The target is an ABM domain-containing protein from Thalassotalea.

Target sequence: MIHRVNQFYAADNQAQSLKEFFQELVDYINNSEGCMGCQLLQDEQDDSHFVILEQWQTKEAHQASLNQYPADKMQAAMPLFGKPPEGDYYTLIKE

Starting nanobody (VHH), numbered sequentially along the chain: DVQLQASGGGSVQAGGSLRLSCVASQNINIYMDIGWYRQVPGSQRERVALIWKDRIHAAGSVEGRFTISRDNAKNSIYLQMNNLKPEDSAVYYCRAFGLGEYWGQGTQVTVSS

Predicted starting complex, target first:
């Protein structure tokens, strides 16, 4: 099992639209082969800042899910993002 | 899977120029950012330059010397490197990042004094 942590920031006045996009994205991720869980978080002090926590059986399952995500939906969402996204993989040490 | 093929590395004397190319196997419009990283042995990869929403973000160490560009019709990104210095010697990697992350194979740049 591997954890993926991604951080995103909405463009000016796009926090609600980005939140709606991520709610749909989380549904897609949760239905993907090898997904063990997915949680969408919003920063208490900055409505434009989001974190997505994902649990995958393997890195390959995560990459395969993203390769299959509809390109037209991703392209349509691009204007909603205000900063380049950040993300990396983590191993679980303790629960 | 997305494949990125980097090329254009080589040896050059200080003050010289090189142009790196990276060709993607899939449409690069689906990625949030596309860019170049470099690595010397024993160090972590460092960001050199990226394009995000038609804006360029470049490291201070290469600002004014390196220019990143893209050609969506050819699924390619380029790094024009001018006024090269010995400290620019590294393996250069292209990267596509969106909901996922993909790396190209490295291309060696060697700058002799």
């Amino acid at each position: 099992m591997i954890h993926r942590v991604n951080q995103f920031y909405a463009a000016d006045n796009q926090a609600q639209s980005l939140k709606e996009f991520f709610q749909e994205l989380v549904d897609y991720i949760n239905n993907s082969e090898g997904c063990m869980g997915c949680q969408l978080l919003q920063d208490e002090q900055d409505d434009s800042h989001f974190v997505i926590l994902e649990q995958w059986q393997t890195k390959e399952a995560h990459q395969a899910s993203l390769n299959q995500y509809p390109a037209d939906k991703m392209q349509a969402a691009m204007p909603l993002f205000g900063k380049p996204p950040e993300g990396d993989y983590y191993t679980l040490i303790k629960e | 899977d997305v494949q990125l093929q980097a090329s254009g590395g080589g040896s050059v004397q200080a003050g010289g120029s090189l142009r790196l190319s990276c060709v993607a196997s899939q449409n690069i419009n689906i990625y949030m950012d596309i860019g170049w990283y470099r690595q010397v042995p024993g160090s972590q990869r460092e960001r050199v330059a990226l394009i995000w929403k038609d804006r360029i973000h470049a490291a201070g160490s290469v600002e004014g010397r390196f220019t990143i560009s893209r050609d969506n019709a050819k699924n390619s990104i380029y790094l024009q490197m001018n006024n090269l210095k010995p400290e620019d010697s590294a393996v250069y990697y292209c990267r596509a990042f969106g909901l996922g992350e993909y790396w190209g194979q490295g291309t060696q740049v060697t700058v002799s004094s």

All structures and effects on binding described here are computed predictions, not measurements.

## Trial 1: positions 53 and 101

The binder receives K53→M/E101→A. K53, in CDR2, hydrogen-bonds to the backbone of target M78 and F81, while E101, in CDR3, only grazes target R4 and Q63. The variant ranks worse than the starting design, which remains the incumbent. No reliable pose emerges. Methionine cannot reproduce the lysine's hydrogen bonds, a plausible cause, although the two replacements are not tested separately.

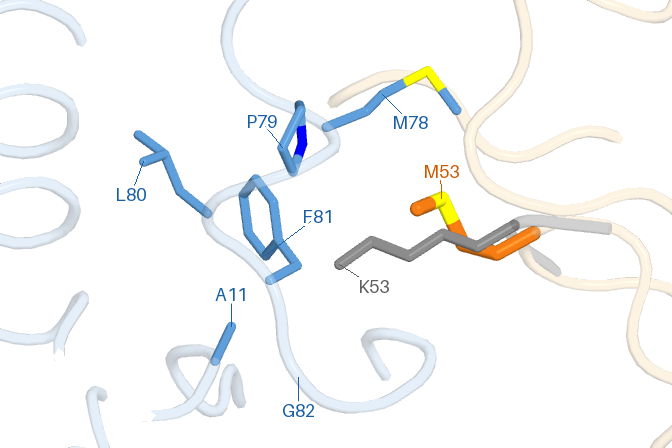
K53→M near target M78, F81 and G82, with the old side chain in gray, the new one in orange and target residues in blue. The close-ups each come from a single predicted structure, whose polar contacts are dashed; the text follows the consensus of the predictions, so the two can differ.

## Trial 2: position 99

L99→N alters a CDR3 leucine that rests against target L25, L66, Y69 and M74. The replacement is predicted to be harmful and is dropped. The model cannot place this binder with confidence. These target residues form a largely nonpolar patch, where an amide would probably shed its water without finding hydrogen-bond partners.

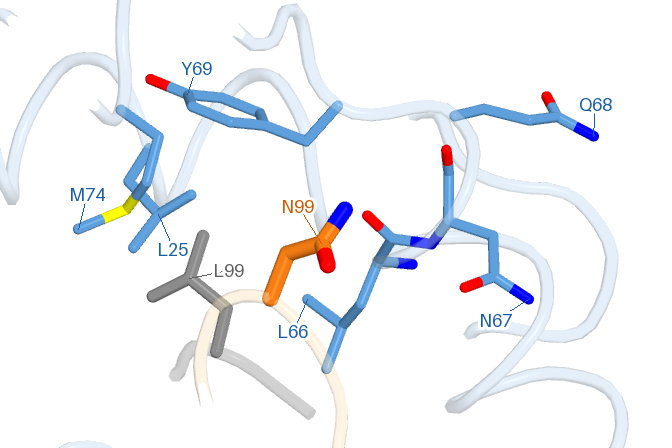
L99→N, laid onto the earlier design's pose, among target L25, L66, Y69 and M74.

## Trial 3: position 52

W52→F changes the CDR2 residue lying along the target loop of F81, G82, K83 and P84. The variant scores above the starting design and becomes the incumbent. F52 keeps those contacts and adds target P85, while binder H57 now meets target P84. The smaller ring seems to fit the loop more closely while still offering a flat aromatic face to its backbone and prolines.

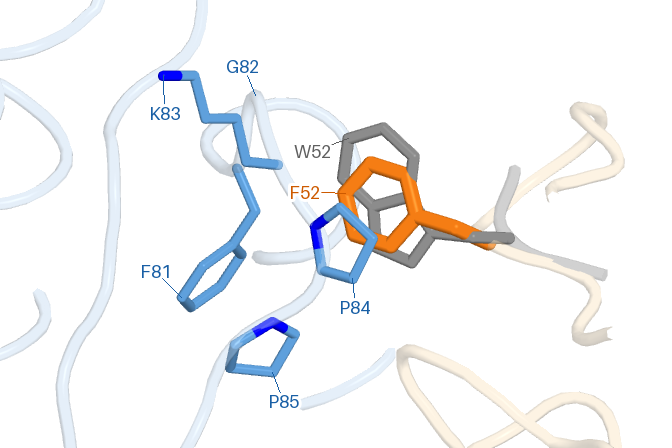
W52→F beside the target stretch from F81 to P85.

## Trial 4: positions 30 and 101

Next comes I30→R/E101→S. In the incumbent, I30 of CDR1 brushes target A71, M74 and M78. E101 forms a salt bridge with target R4 and a backbone hydrogen bond with Q63, but also lies near the like-charged target D88.

Computed binding goes up, and both replacements are carried forward. R30 hydrogen-bonds to the backbone of target N67, and S101 to R4. Binder F97 gains target F8, while binder L99 gains a backbone hydrogen bond to target N6 and loses L66. Either the new arginine bond or relief of charge repulsion could explain the gain.

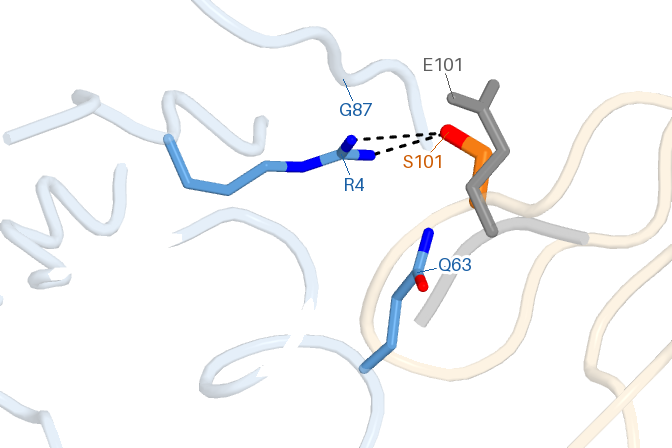
E101→S with target R4, Q63 and G87.

## Trial 5: position 32

M32→Y replaces a CDR1 methionine nestled among target F8, M74, M78, F81 and P85. The design ranks far worse, and M32 stays. No dependable pose is found. A flexible, unbranched side chain can follow the contours of this hydrophobic cluster, whereas a rigid ring with a hydroxyl probably cannot.

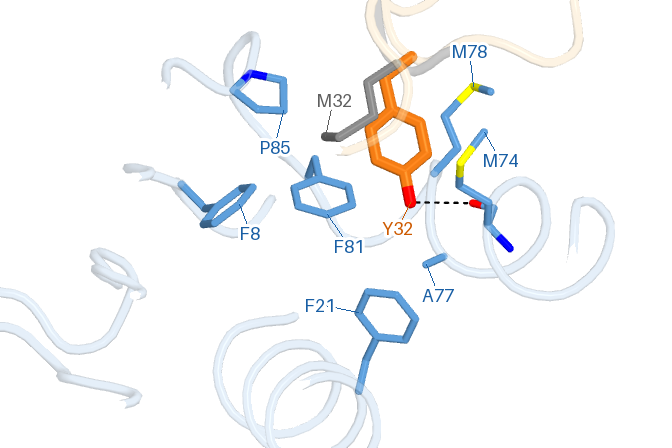
M32→Y among target F8, M74, M78, F81 and P85.

## Trial 6: positions 29 and 32

N29→T/M32→Y combines the same tyrosine with a change at CDR1 residue N29, which has only marginal contact with target Q75. This pair scores far below the incumbent and is discarded.

Here a pose is available. T29 skims target Q75 and M78. Y32 touches target M74, M78 and F81 and hydrogen-bonds to the M74 backbone, but misses F8 and P85. Binder L99 also loses target N6 and F8, suggesting that the binder sits less deeply against the target's strand.

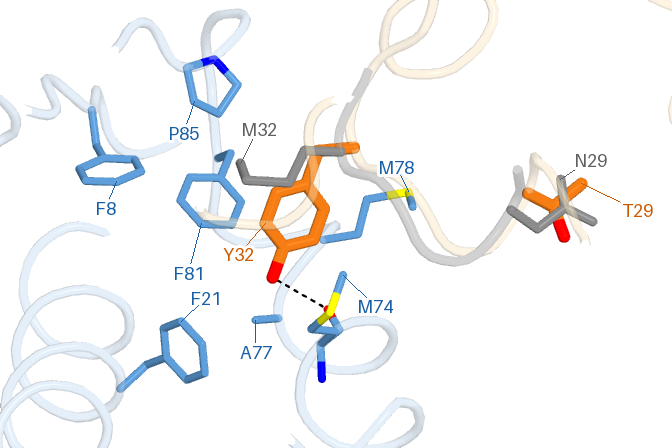
N29→T/M32→Y, with target F8, M74, M78, F81 and P85.

## Trial 7: positions 32 and 97

M32→W/F97→V changes two binder residues that share target F8 and P85. M32 also contacts target M74, M78 and F81, and F97, in CDR3, contacts E86. Computed binding falls sharply, leaving the incumbent in place. The complex has no trustworthy pose. Tryptophan may crowd the methionine's site and valine may be too short to reach the strand, but their effects cannot be separated.

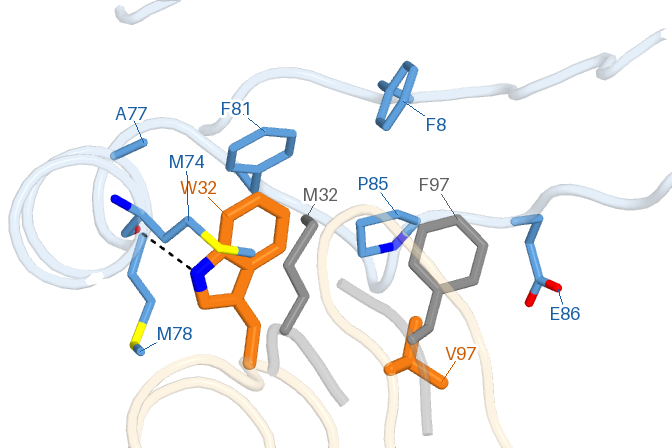
M32→W/F97→V with target F8, M74, M78, F81, P85 and E86.

## Trial 8: position 29

N29→T now appears alone, at a binder residue that just reaches target Q75. It ranks far worse and is not kept. T29 makes the same faint contact, but binder M32 and L99 both lose target F8. Local contacts do not explain so large a drop; the branched threonine may reshape CDR1. The loss in trial 6 therefore cannot be assigned to tyrosine alone.

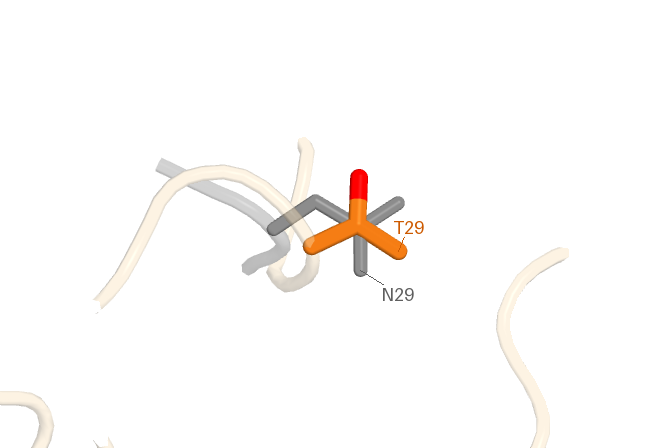
N29→T, with no target residue close enough to be drawn.

## Trial 9: positions 50, 55, 57 and 95

The replacements are L50→A/R55→L/H57→R/R95→Y. In CDR2, L50 and H57 lean on target P84 and R55 grazes G82; in CDR3, R95 grazes target P85 and G87. Together they are predicted to be harmless but bring no gain, so the incumbent stands.

A50, L55 and Y95 make no lasting target contact, and R57 only brushes P84. Binder D33 picks up target P84 and R30 bonds to the Y69 backbone, while binder M32 loses target F8 and M74. These peripheral positions appear tolerant, although gains and losses may be cancelling.

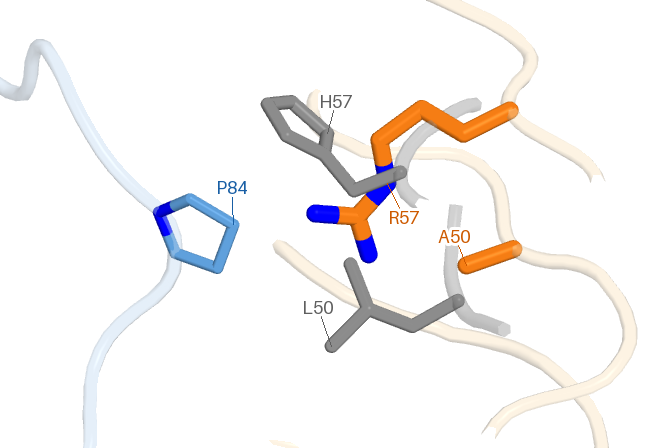
L50→A/H57→R beside target P84.

## Trial 10: positions 50, 53, 55 and 102

This trial makes L50→R/K53→R/R55→L/Y102→W. Binder L50 contacts target P84, and K53 rests on M78 while bonding to the backbone of M78 and F81. Binder R55 and Y102 lightly touch target G82 and Q63, respectively.

The variant scores far below the incumbent and is set aside. It cannot be positioned reliably. Since R55→L was part of a tolerated set, suspicion falls on the other replacements. Arginine's broad tip may not suit the backbone site of K53, but nothing isolates that effect.

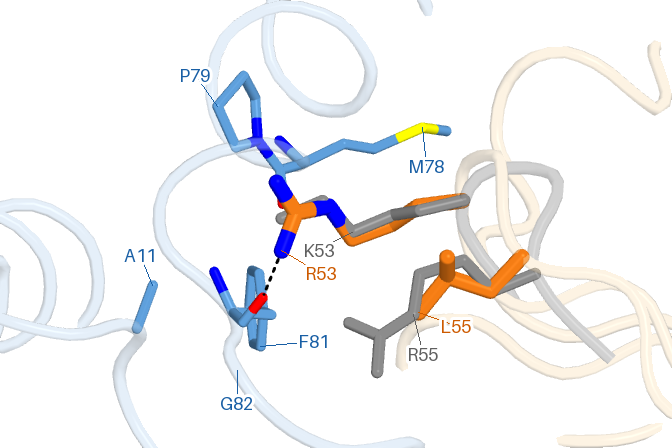
K53→R/R55→L near target M78, P79, F81 and G82.

## Trial 11: positions 29 and 100

N29→Q/G100→E pairs a change beside target Q75 with one at a CDR3 glycine that loosely borders target R4, N6, H62 and L66. Computed binding goes down, and neither is retained.

Q29 has no persistent contact. E100 forms a salt bridge with target R4, hydrogen-bonds to Y89 and lies against H62, Q63 and L66. However, binder M32 loses target F8, K53 its packing on M78, and F97 its contact with E86. The new interactions may come at the expense of fit elsewhere, though Q29 could also contribute.

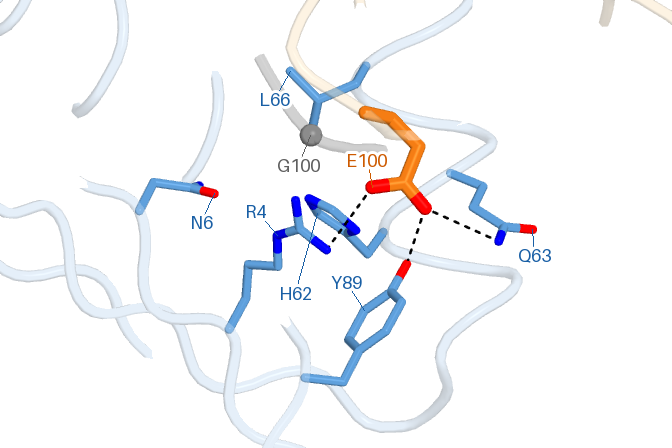
G100→E with target R4, H62, Q63, L66 and Y89.

## Trial 12: position 52

F52→L revisits the binder ring that covers the target loop from F81 to P85. The replacement is predicted to be very harmful, so phenylalanine remains. No convincing pose results. Hydrophobicity alone is apparently insufficient: branched leucine lacks the flat face that both tryptophan and phenylalanine present to this loop.

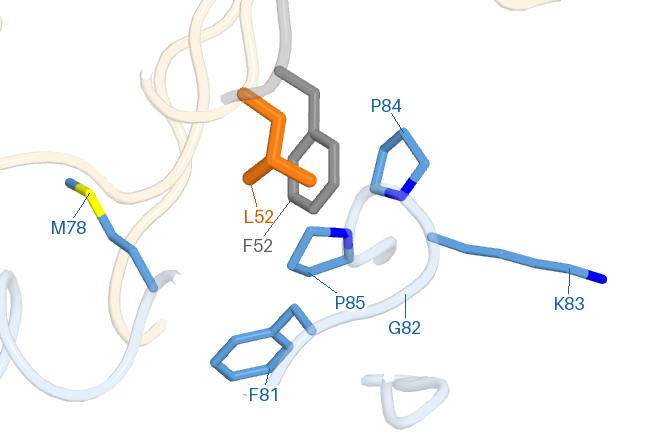
F52→L beside target F81, G82, K83, P84 and P85.

## Trial 13: position 98

G98→T adds a side chain at a CDR3 position with no regular target contact. The variant ranks level with the incumbent and is not adopted. T98 lightly touches target L66 and M74, while binder S101 loses its hydrogen bond to target R4. There seems to be room for threonine, with little net benefit.

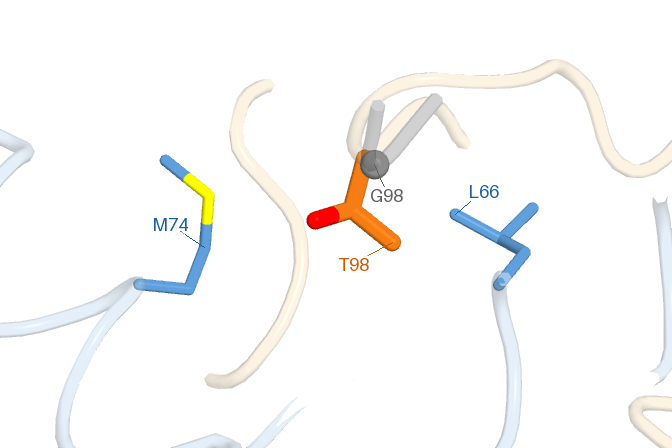
G98→T near target L66 and M74.

## Trial 14: positions 30, 97, 99 and 101

R30→T/F97→W/L99→F/S101→F alters CDR1 and CDR3 together. Binder R30 bonds to the backbone of target N67, and S101 to R4. F97 contacts target F8, P85 and E86, while L99 sits among F8, L25, Y69 and M74 and makes a backbone hydrogen bond to N6.

Computed binding drops steeply, and the set is rejected. T30 only skims target Q75 and M78, W97 keeps F8 and P85, F101 lies on R4, and F99 retains only M74. The hydrogen bonds at these positions disappear. The larger rings probably keep CDR3 from seating, although no single replacement can be blamed.

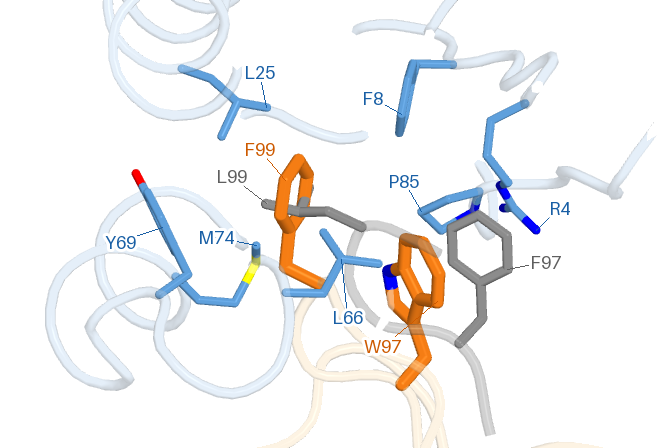
F97→W/L99→F with target F8, L25, Y69, M74 and P85.

## Trial 15: position 33

D33→S shortens a CDR1 residue at the fringe of target P84 and P85. It scores below the incumbent, and aspartate stays. S33 keeps the same light contacts. Binder R95 gains a salt bridge with target D88 and a bond to the G87 backbone, but binder K53, H57 and F97 lose packing on target M78, P84 and F8, respectively. D33 may act indirectly by organizing neighboring binder side chains.

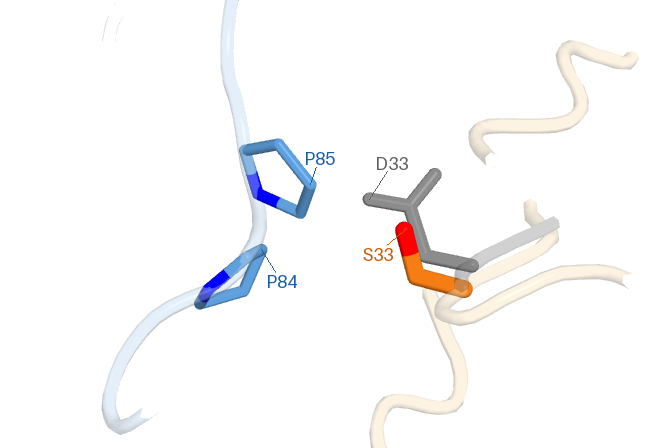
D33→S beside target P84 and P85.

## Trial 16: position 100

G100→L puts a nonpolar side chain on the binder glycine next to target R4, N6, H62 and L66. This variant ranks worse and is not carried forward. L100 settles against target H62, Q63 and L66, but binder M32 and F97 lose target F8, and K53 shifts toward P79. As with glutamate, a side chain here appears to gain local contacts while disturbing the rest of the interface.

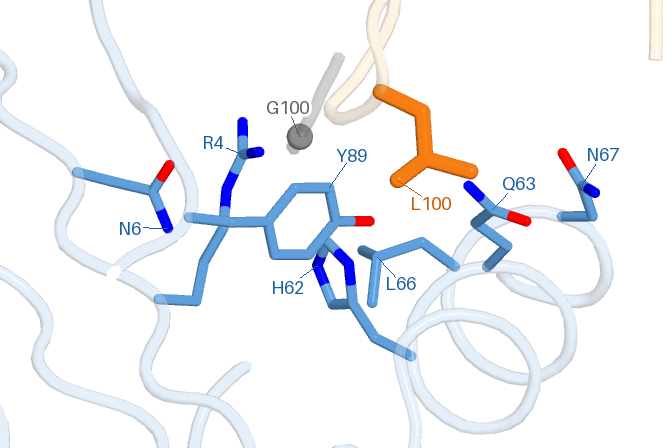
G100→L with target R4, H62, Q63 and L66.

## Trial 17: positions 31, 34, 56 and 98

Y31→F/I34→L/I56→T/G98→T spans all three CDRs, at residues without steady contact with the target. The combination is predicted to be helpful and becomes the incumbent.

F31 grazes target M78 and T98 grazes L66 and M74, while L34 and T56 remain out of contact. Binder R30 gains target A71, H57 loses P84, and F97 loses F8 and E86. These contacts do not account for the improvement. Because G98→T alone was neutral, the other replacements or their combination with it probably matter, perhaps through loop shape.

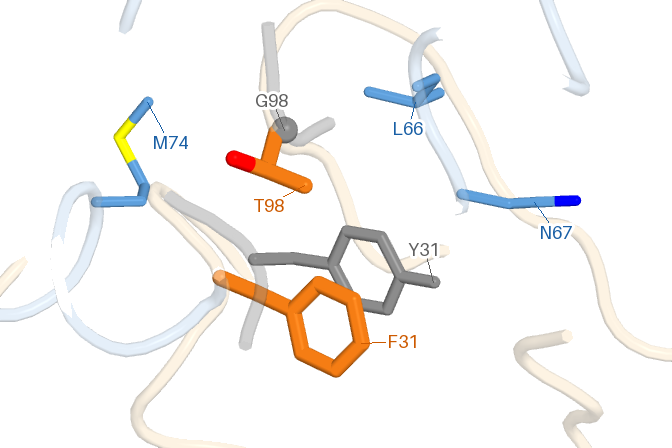
Y31→F/G98→T with target L66, N67 and M74.

## Trial 18: position 57

H57→E changes a CDR2 residue that, in the new incumbent, no longer touches the target consistently. The variant scores above the incumbent and takes its place. E57 makes only a glancing contact with target P84, which leaves the gain unexplained. A longer-range electrostatic effect is possible, but no salt bridge to the target is seen.

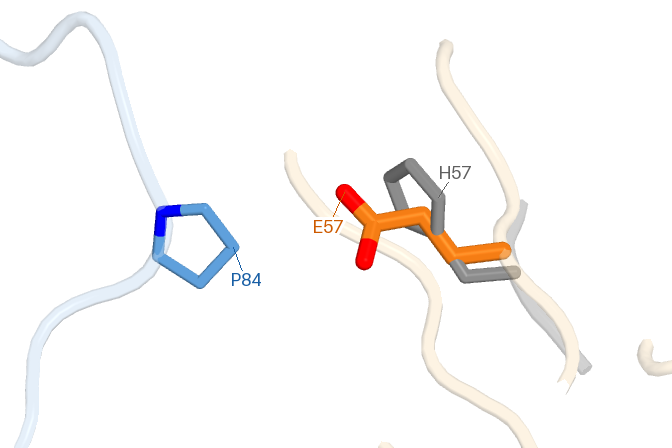
H57→E beside target P84.

## Trial 19: position 100

G100→A adds a single methyl group to the binder, close to target R4, H62 and L66. Computed binding goes down sharply, and glycine is retained. A100 has the same faint contacts. Binder L99 gains target L66, while binder Y102 moves from target L66 to N67. Since small, large and charged side chains all accompany losses here, CDR3 may depend on a backbone conformation that glycine adopts most easily.

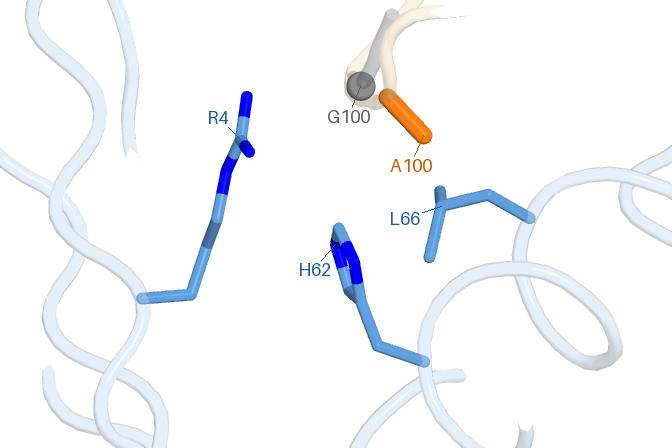
G100→A near target R4, H62 and L66.

## The final design and the target's preferences

The best design is that of trial 18, carrying I30→R/Y31→F/I34→L/W52→F/I56→T/H57→E/G98→T/E101→S. It ranks far better than the starting design, and its predicted interface is moderately confident.

Final sequence: DVQLQASGGGSVQAGGSLRLSCVASQNINRFMDLGWYRQVPGSQRERVALIFKDRTEAAGSVEGRFTISRDNAKNSIYLQMNNLKPEDSAVYYCRAFTLGSYWGQGTQVTVSS

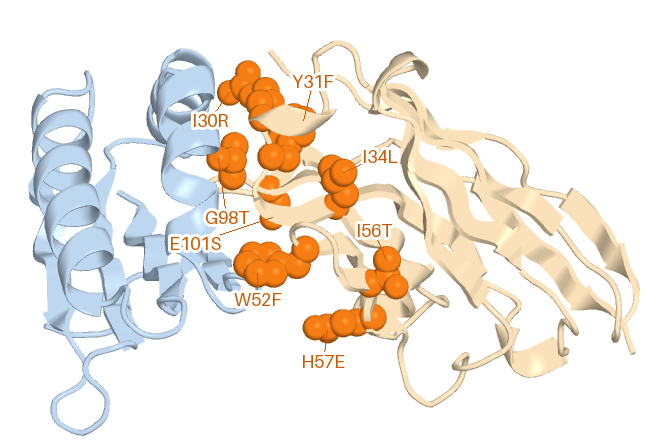
The final complex, with the target in pale blue, the binder in pale orange and side chains that differ from the start as orange spheres.

The predictions favor moderately sized hydrophobic side chains at the center of the interface. Binder position 32 suits a flexible methionine among target F8, M74, M78, F81 and P85. Position 99 suits leucine, which in the final design contacts target F8 and L25 and makes a backbone hydrogen bond to H62. Along the target loop from F81 to P85, binder position 52 favors an aromatic ring, phenylalanine over tryptophan, with lysine at 53 bonding to the backbone of target M78 and F81.

Around this core, binder R30 rests on target A71, L50 on P84, F97 on P85 and Y102 on L66. Binder R55 hydrogen-bonds to the backbone of target G82, and Y102 to N67. The predictions also favor glutamate at binder position 57 and retention of N29, D33 and G100, although none makes substantial target contact.

They disfavor large rings at binder position 32, asparagine at 99, leucine at 52, threonine at 29 and every side chain tried at 100. New polar bonds or packing at the rim tend not to raise predicted binding when the central hydrophobic contacts loosen in exchange.